Tuning a nanobody against a PepSY domain-containing protein

The starting design is a 125-residue nanobody that sits along a helix of a PepSY domain-containing protein from Actinomycetota. All structures and binding effects described here, however plausible, are computed predictions and have not been measured.

Target sequence: MEVSKKRASQLVGLSERASELCAEINGWGYRVVQRDGEDFAVTMDYRSNRINVKIKDDEVTEVTVG

Starting nanobody: QVQLVESGGGSVQAGGSLRLSCAASGNILSMEYLGWFRQGPGKEREGVASILISERVAYYTDSVKGRFTISQDNAKNTIYLQMNSLKPEDTAMYFCAGEEPRPRGPYSGIQWDYWGRGTQVTVSS

Predicted starting complex, target first:
């Protein structure tokens, strides 16, 4: 199932824990690609049902689909 | 170490309501997440509703939004699932599940380490 970009963008501002719970119930894949400035190694694949989040101070600052 | 016990299941006609309870053996505030899952005949288990205990923030799968409400009663160490406007497709074994706080790693994922035995909900047309 494809992630709605509009719905996914609504995660901006949520705590990391809250954003993860929201993604889980929607059946979306969830991964953190950056936390507090630290980039994580991630796969180079694309998945239309996965969100990638950046976290700063326990807050989602950016969400992308892929 | 935490035991979760569901109750409140039963048979009901379409359009009816049921309220499920999930009682925890310990302090519910020691949990990070609690939630309801269900498994229908011949189907994989799916999430229904979940709550972040510390923030009291709830999330629902699309098929139940507007009909089901999860709530938490800290004094009774219990969460509830109020199910209204029930449909035959809601027929399933309903499970309570939980996750304790754990350190964050490079990748996050909810593991749902604790599970109840389930309570059956049957909705007839």
């Amino acid at each position: 199932m494809e992630v709605s970009k509009k719905r996914a963008s609504q995660l901006v501002g949520l705590s990391e824990r809250a954003s993860e719970l929201c993604a889980e119930i929607n059946g979306w894949g969830y991964r953190v690609v950056q936390r507090d400035g630290e980039d994580f190694a991630v796969t180079m694949d694309y998945r239309s049902n996965r969100i990638n989040v950046k976290i700063k101070d326990d807050e989602v600052t950016e969400v992308t689909v892929g | 170490q935490v035991q979760l016990v569901e109750s409140g299941g039963g048979s009901v006609q379409a359009g009816g309501s049921l309220r499920l309870s999930c009682a925890a053996s310990g302090n519910i505030l020691s949990m990070e997440y609690l939630g309801w899952f269900r498994q229908g005949p011949g189907k994989e288990r799916e999430g229904v509703a979940s709550i972040l205990i510390s923030e009291r923030v709830a999330y629902y799968t699309d098929s139940v939004k507007g009909r089901f409400t999860i709530s938490q009663d800290n004094a009774k160490n219990t969460i509830y699932l109020q199910m209204n406007s029930l449909k035959p497709e809601d027929t399933a074994m309903y499970f309570c599940a939980g996750e304790e706080p754990r350190p964050r790693g490079p990748y996050s994922g909810i593991q749902w380490d604790y599970w109840g035995r389930g309570t059956q909900v049957t909705v007839s047309s």

Residues are numbered sequentially along each chain, not by an antibody scheme. From CDR1, the binder's Glu32 forms a salt bridge with target Arg17, and Tyr33 hydrogen-bonds to that arginine's backbone. From CDR2, Ser50, Leu52 and Tyr59 cover a largely hydrophobic patch made of target Ala18, Leu21, Cys22 and Ile25. In CDR3, Arg104 pairs with target Glu20, while Ile110 and Trp112 rest against target Leu21 and Glu24. Each step mutates the working design, the best so far, and is compared with it.

Step 1 combines E32D in CDR1 with I110Y in CDR3, and predicted affinity is much lower. Aspartate keeps the charge of Glu32 but has less reach toward target Arg17, while tyrosine puts a large ring where Ile110 fits against target Glu20, Leu21 and Glu24. Either could be responsible, and the variant cannot be placed reliably on the target.

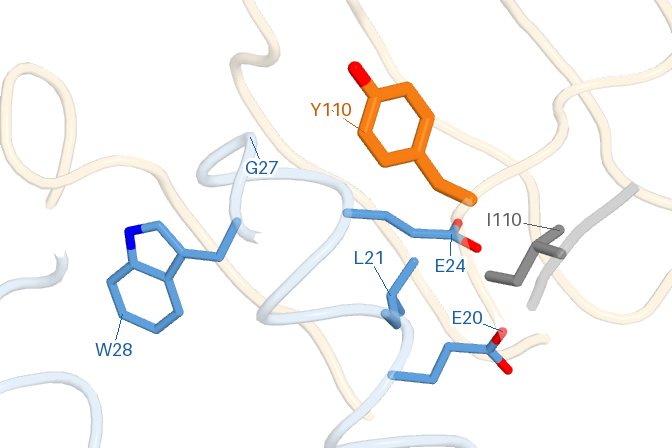
I110Y near target Glu20, Leu21 and Glu24, with the old side chain in gray, the new one in orange and target residues in blue. Each close-up shows one of several predicted models, with close polar atoms joined by dashes; only those that persist from model to model count as bonds in the text.

Step 2 makes R104N in CDR3, which is computed to be unfavorable. Arg104 lies close to the like-charged target Arg17, but it also forms a salt bridge with target Glu20. The new binding mode is uncertain, though a short, neutral asparagine probably gives up more in attraction than it saves in repulsion.

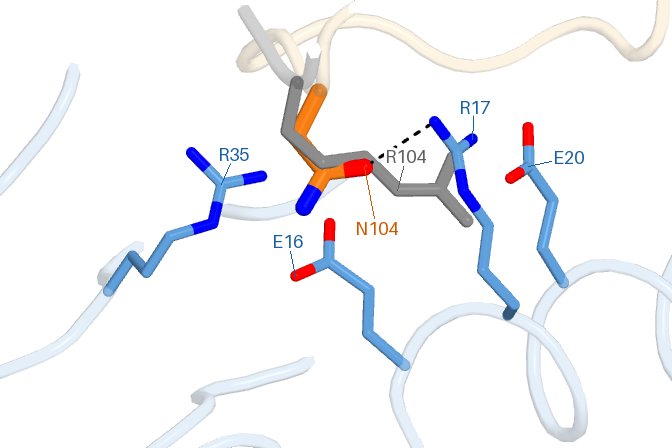
R104N beside target Glu16, Arg17, Glu20 and Arg35.

In step 3, Y59L in CDR2 joins Y107V and S108Y in CDR3, and the variant underperforms in silico. Tyr59 covers target Leu21, Cys22 and Ile25, and Tyr107 hydrogen-bonds to the backbone of target Ala41. Both are replaced by smaller side chains, while the marginal Ser108 becomes bulky. With no dependable model of the complex, the cause stays open.

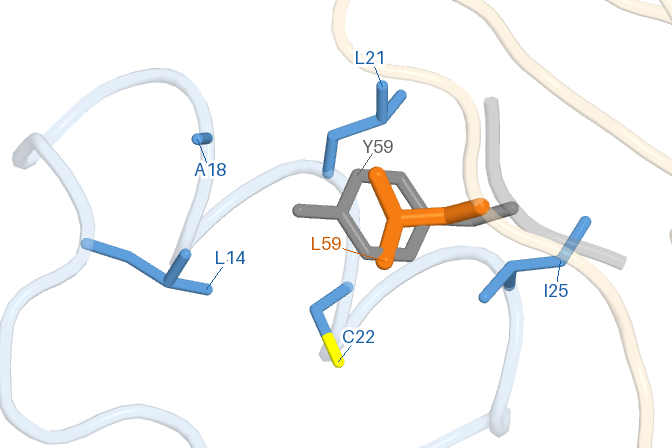
Y59L near target Leu21, Cys22 and Ile25.

Step 4, Y33F in CDR1, is predicted to be harmful. Phenylalanine keeps the ring that lies against target Arg17 and Leu21 but lacks the hydroxyl. Losing the hydrogen bond to the Arg17 backbone is a plausible explanation, although the variant's placement is too uncertain to confirm it.

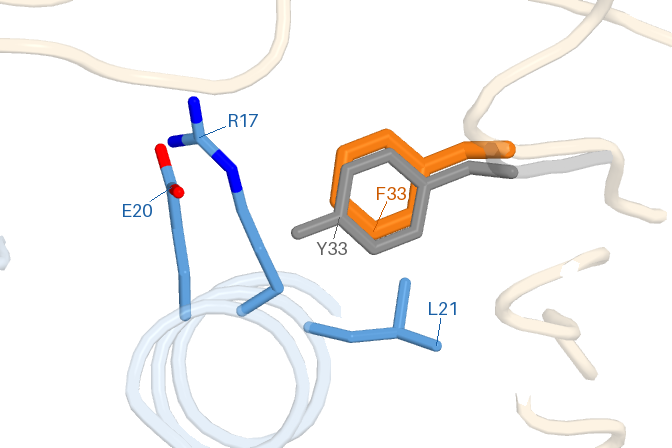
Y33F beside target Arg17, Glu20 and Leu21.

Step 5 changes CDR2 with S50M, L52V and V57W, and predicted binding is greatly improved. Where Ser50 meets only target Leu21, methionine extends to Glu24 and Ile25. Val52 keeps target Arg17 and trades Ala18 for Leu21. Val57 only grazes the target, whereas Trp57 covers its Leu14, Ala18 and Cys22. Fuller burial of the hydrophobic patch probably explains the gain, though the credit belongs to the set. Elsewhere, binder Arg104 gains a backbone hydrogen bond to target Arg35, and Tyr33 loses its bond to target Arg17. This becomes the working design.

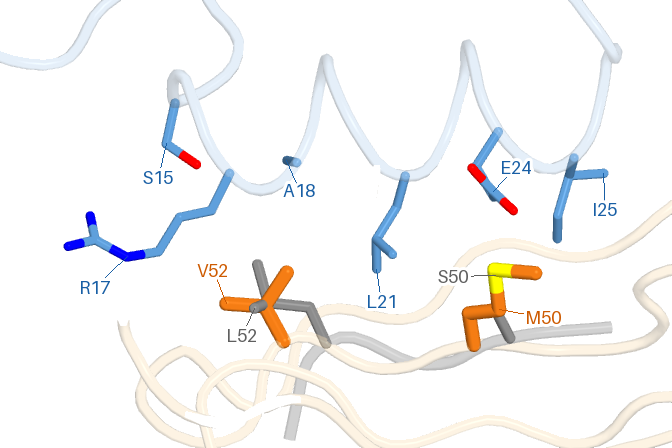
L52V and S50M against target Arg17, Ala18, Leu21, Glu24 and Ile25.

Step 6 introduces Y107P in CDR3, and predicted affinity is lower. In the working design, Tyr107 no longer holds a consistent contact, whereas proline reaches target Tyr30 and Val32. These added contacts do not explain the loss, and the mutation is set aside.

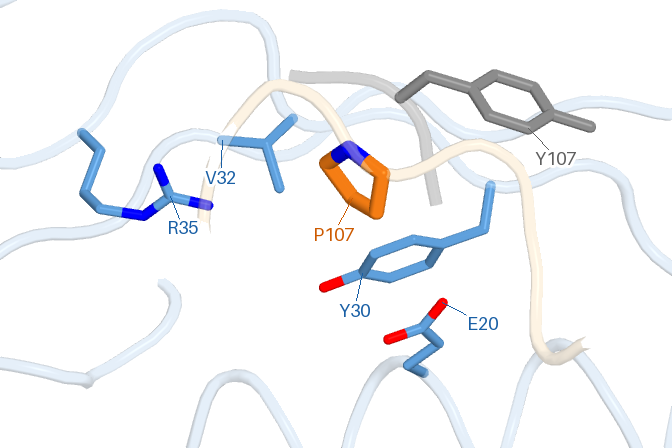
Y107P near target Tyr30 and Val32.

In step 7, the CDR3 mutations R104K, S108I and G109I are computed to be strongly unfavorable. Arg104 now forms salt bridges with target Glu16 and Glu20. Lysine keeps only the Glu20 pairing and loses the backbone bond to target Arg35. Ile108 adds contact with target Glu20, but Ile109 lacks the backbone hydrogen bond that Gly109 makes to it. A thinner polar network may outweigh the added packing.

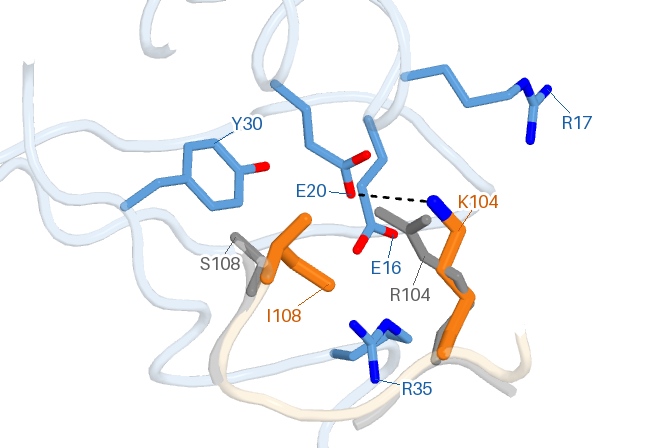
R104K and S108I among target Glu16, Arg17, Glu20, Tyr30 and Arg35.

Step 8 makes R104Y alone, and it underperforms in silico by a wide margin. Tyrosine merely brushes target Arg35, and the salt bridges from this position to target Glu16 and Glu20 disappear. Binder Arg102 picks up Glu20, apparently without compensating. Together with the asparagine result, this suggests that position 104 needs a long, positive side chain.

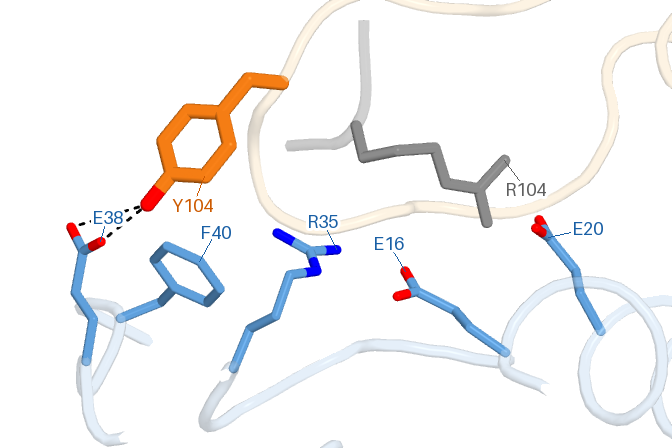
R104Y near target Glu16, Glu20 and Arg35.

Step 9 pairs the reversions M50S and V52L with W112Y in CDR3, and predicted binding is sharply reduced. Serine cannot match the reach of Met50 toward target Ile25, and tyrosine may not reproduce the way Trp112 covers target Leu21 and hydrogen-bonds to Glu24. These remain inferences, since no reliable arrangement emerges.

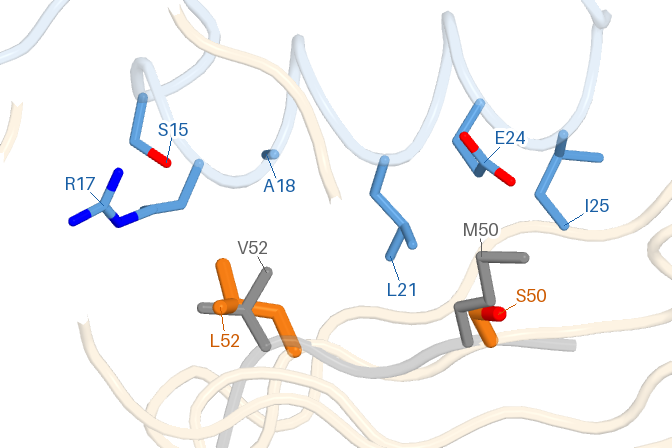
V52L and M50S near target Arg17, Leu21, Glu24 and Ile25.

Step 10 combines V52L, W57L and W112Y, a set predicted to be very harmful. Met50 stays, but both the tryptophan over target Leu14, Ala18 and Cys22 and the one over target Leu21 and Glu24 shrink. The binding mode is again unresolved. Because V52L and W112Y also occur in step 9, the loss cannot be assigned to Trp57.

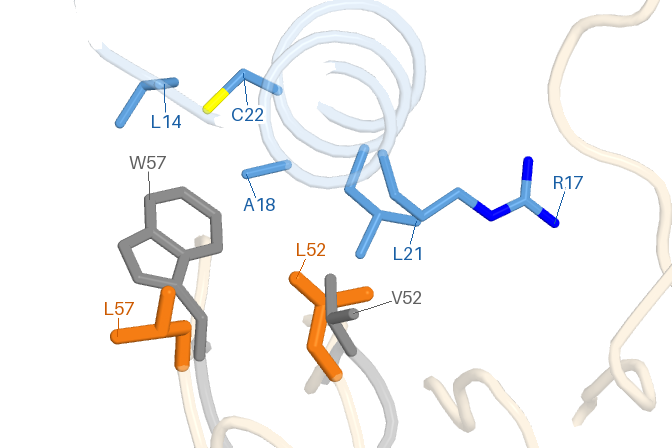
V52L and W57L near target Leu14, Arg17, Ala18, Leu21 and Cys22.

Step 11 brings G105Q, I110R and W112N into CDR3, and predicted affinity is far lower. The nanobody shifts to a different pose, in which neither Arg110 nor Asn112 holds on to the target. Gln105 only skims target Asp58, and the backbone bond from Gly105 to target Arg35 is gone. Putting polar residues in place of the hydrophobic pair over target Leu21 plausibly removes an anchor.

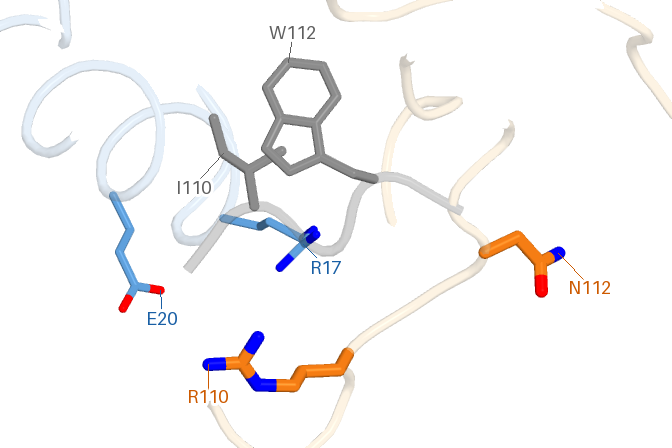
I110R and W112N with target Arg17 and Glu20, the old binder laid onto the new pose.

Step 12 combines Y59I with Y107P, and the pair outperforms the working design in silico. Ile59 gives up the tyrosine's hydrogen bond to target Asn26 but adds Leu21 to its contacts with Cys22 and Ile25. Pro107 again meets target Tyr30 and Val32. Binder Tyr33 regains its bond to the target Arg17 backbone, and framework Thr61 reaches target Ile25, while Trp57, Arg104 and Ile110 shed some contact. Since Y107P alone is unfavorable, Y59I makes the difference here, perhaps by letting the patch seat more closely. Both mutations are carried forward.

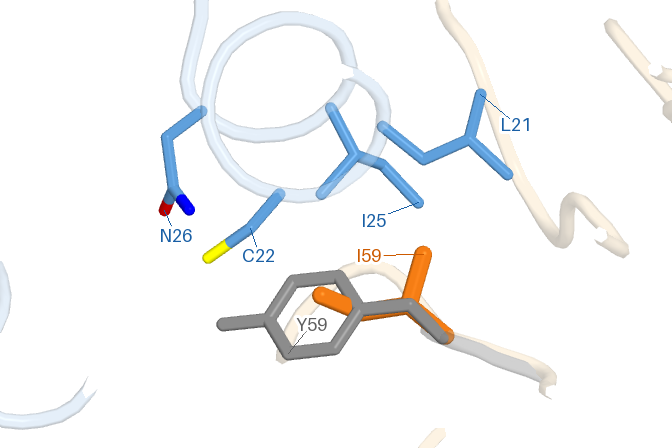
Y59I against target Leu21, Cys22, Ile25 and Asn26.

Step 13, G105D in CDR3, is predicted to be helpful. Like the glycine, aspartate has only glancing contact with target Arg35, and it now grazes Phe40 too. A negative charge may suit the neighborhood of Arg35, but no salt bridge appears, so the benefit may be indirect. Binder Arg104 settles against target Glu16 and Arg17, and a close approach between binder Glu32 and the like-charged target Glu20 disappears. Asp105 joins the working design.

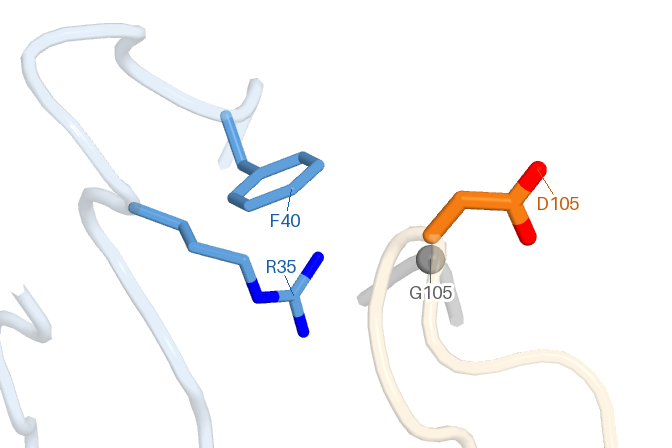
G105D beside target Arg35 and Phe40.

In step 14, G109L and I110T in CDR3 are computed to be highly unfavorable. Leucine adds bulk where Gly109 sits at the edge of target Glu20, and threonine offers less nonpolar surface than Ile110 lays against target Glu20 and Glu24. Crowding or lost packing could be the cause, but the variant has no trustworthy placement.

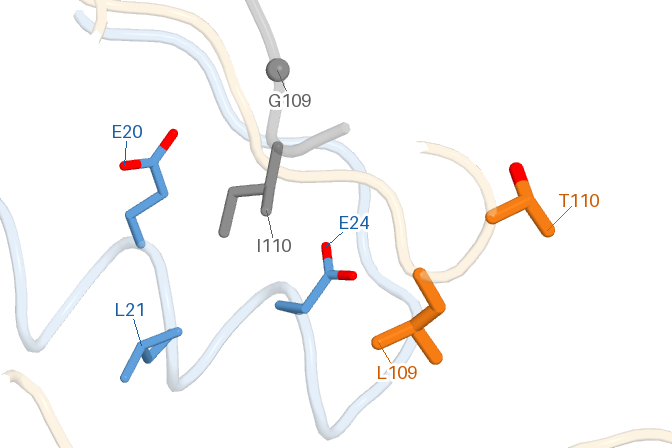
G109L and I110T near target Glu20, Leu21 and Glu24, the variant laid onto the earlier design's pose.

Step 15 restores starting residues with M50S, V52L and I59Y, and predicted binding is greatly reduced. Met50, Val52 and Ile59 all converge on target Leu21, and without them the complex is poorly defined. Trp57 remains, so it does not appear sufficient to secure this patch.

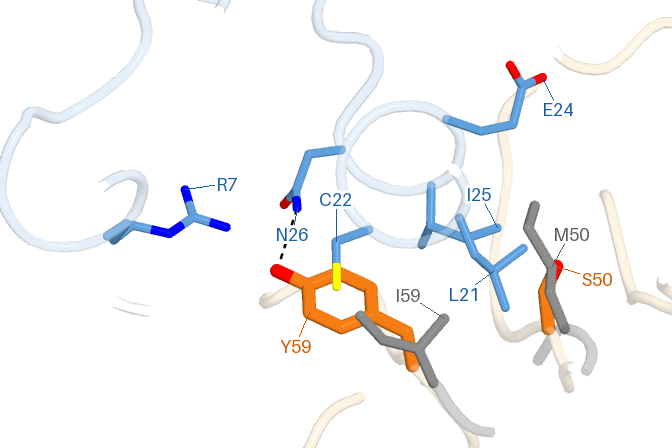
I59Y and M50S near target Leu21, Cys22, Glu24 and Ile25.

Step 16 makes the reversions M50S and D105G, and predicted affinity is much lower. Ser50 keeps target Leu21 but loses Glu24 and Ile25. Binder Arg104 also loses its packing against target Glu16 and Arg17 and its backbone bond to Arg35. The drop is larger than the gain from G105D in step 13, suggesting that Met50 contributes in its own right.

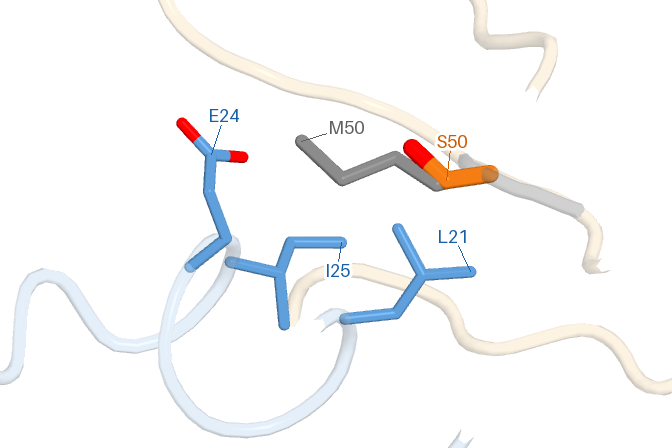
M50S against target Leu21, Glu24 and Ile25.

The best design overall is the one from step 13, carrying S50M, L52V, V57W, Y59I, G105D and Y107P. It far outperforms the starting nanobody in silico, and its interface is modelled with confidence.

Final nanobody: QVQLVESGGGSVQAGGSLRLSCAASGNILSMEYLGWFRQGPGKEREGVAMIVISERWAIYTDSVKGRFTISQDNAKNTIYLQMNSLKPEDTAMYFCAGEEPRPRDPPSGIQWDYWGRGTQVTVSS

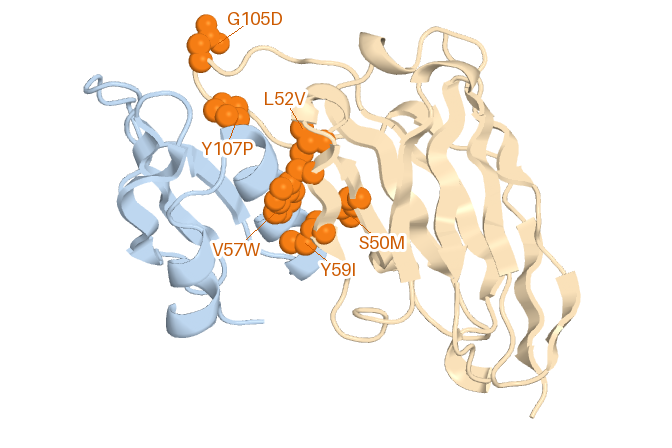
The final complex, with the target in pale blue, the binder in pale orange and side chains that differ from the start as orange spheres.

For this target, the predictions favor broad hydrophobic coverage of the helix around Leu21. On the binder, that means a long, flexible methionine at 50, compact branched residues at 52 and 59, and a tryptophan at 57 reaching target Leu14 and Ala18. Ile110 and Trp112 complete the cover toward target Glu24. Most of these residues are tested only in groups, so their individual shares are uncertain.

Around that core, the predictions favor well-placed polar groups: binder Arg104 pairing with target Glu16 and Glu20, Tyr33 with its hydroxyl intact, and Glu32 facing target Arg17. Aspartate is preferred to glycine at 105, while proline at 107 is supported only alongside Ile59. They disfavor neutral replacements for Arg104, as well as combinations that shorten Met50, replace Ile110 or Trp112, or put bulk at Gly109.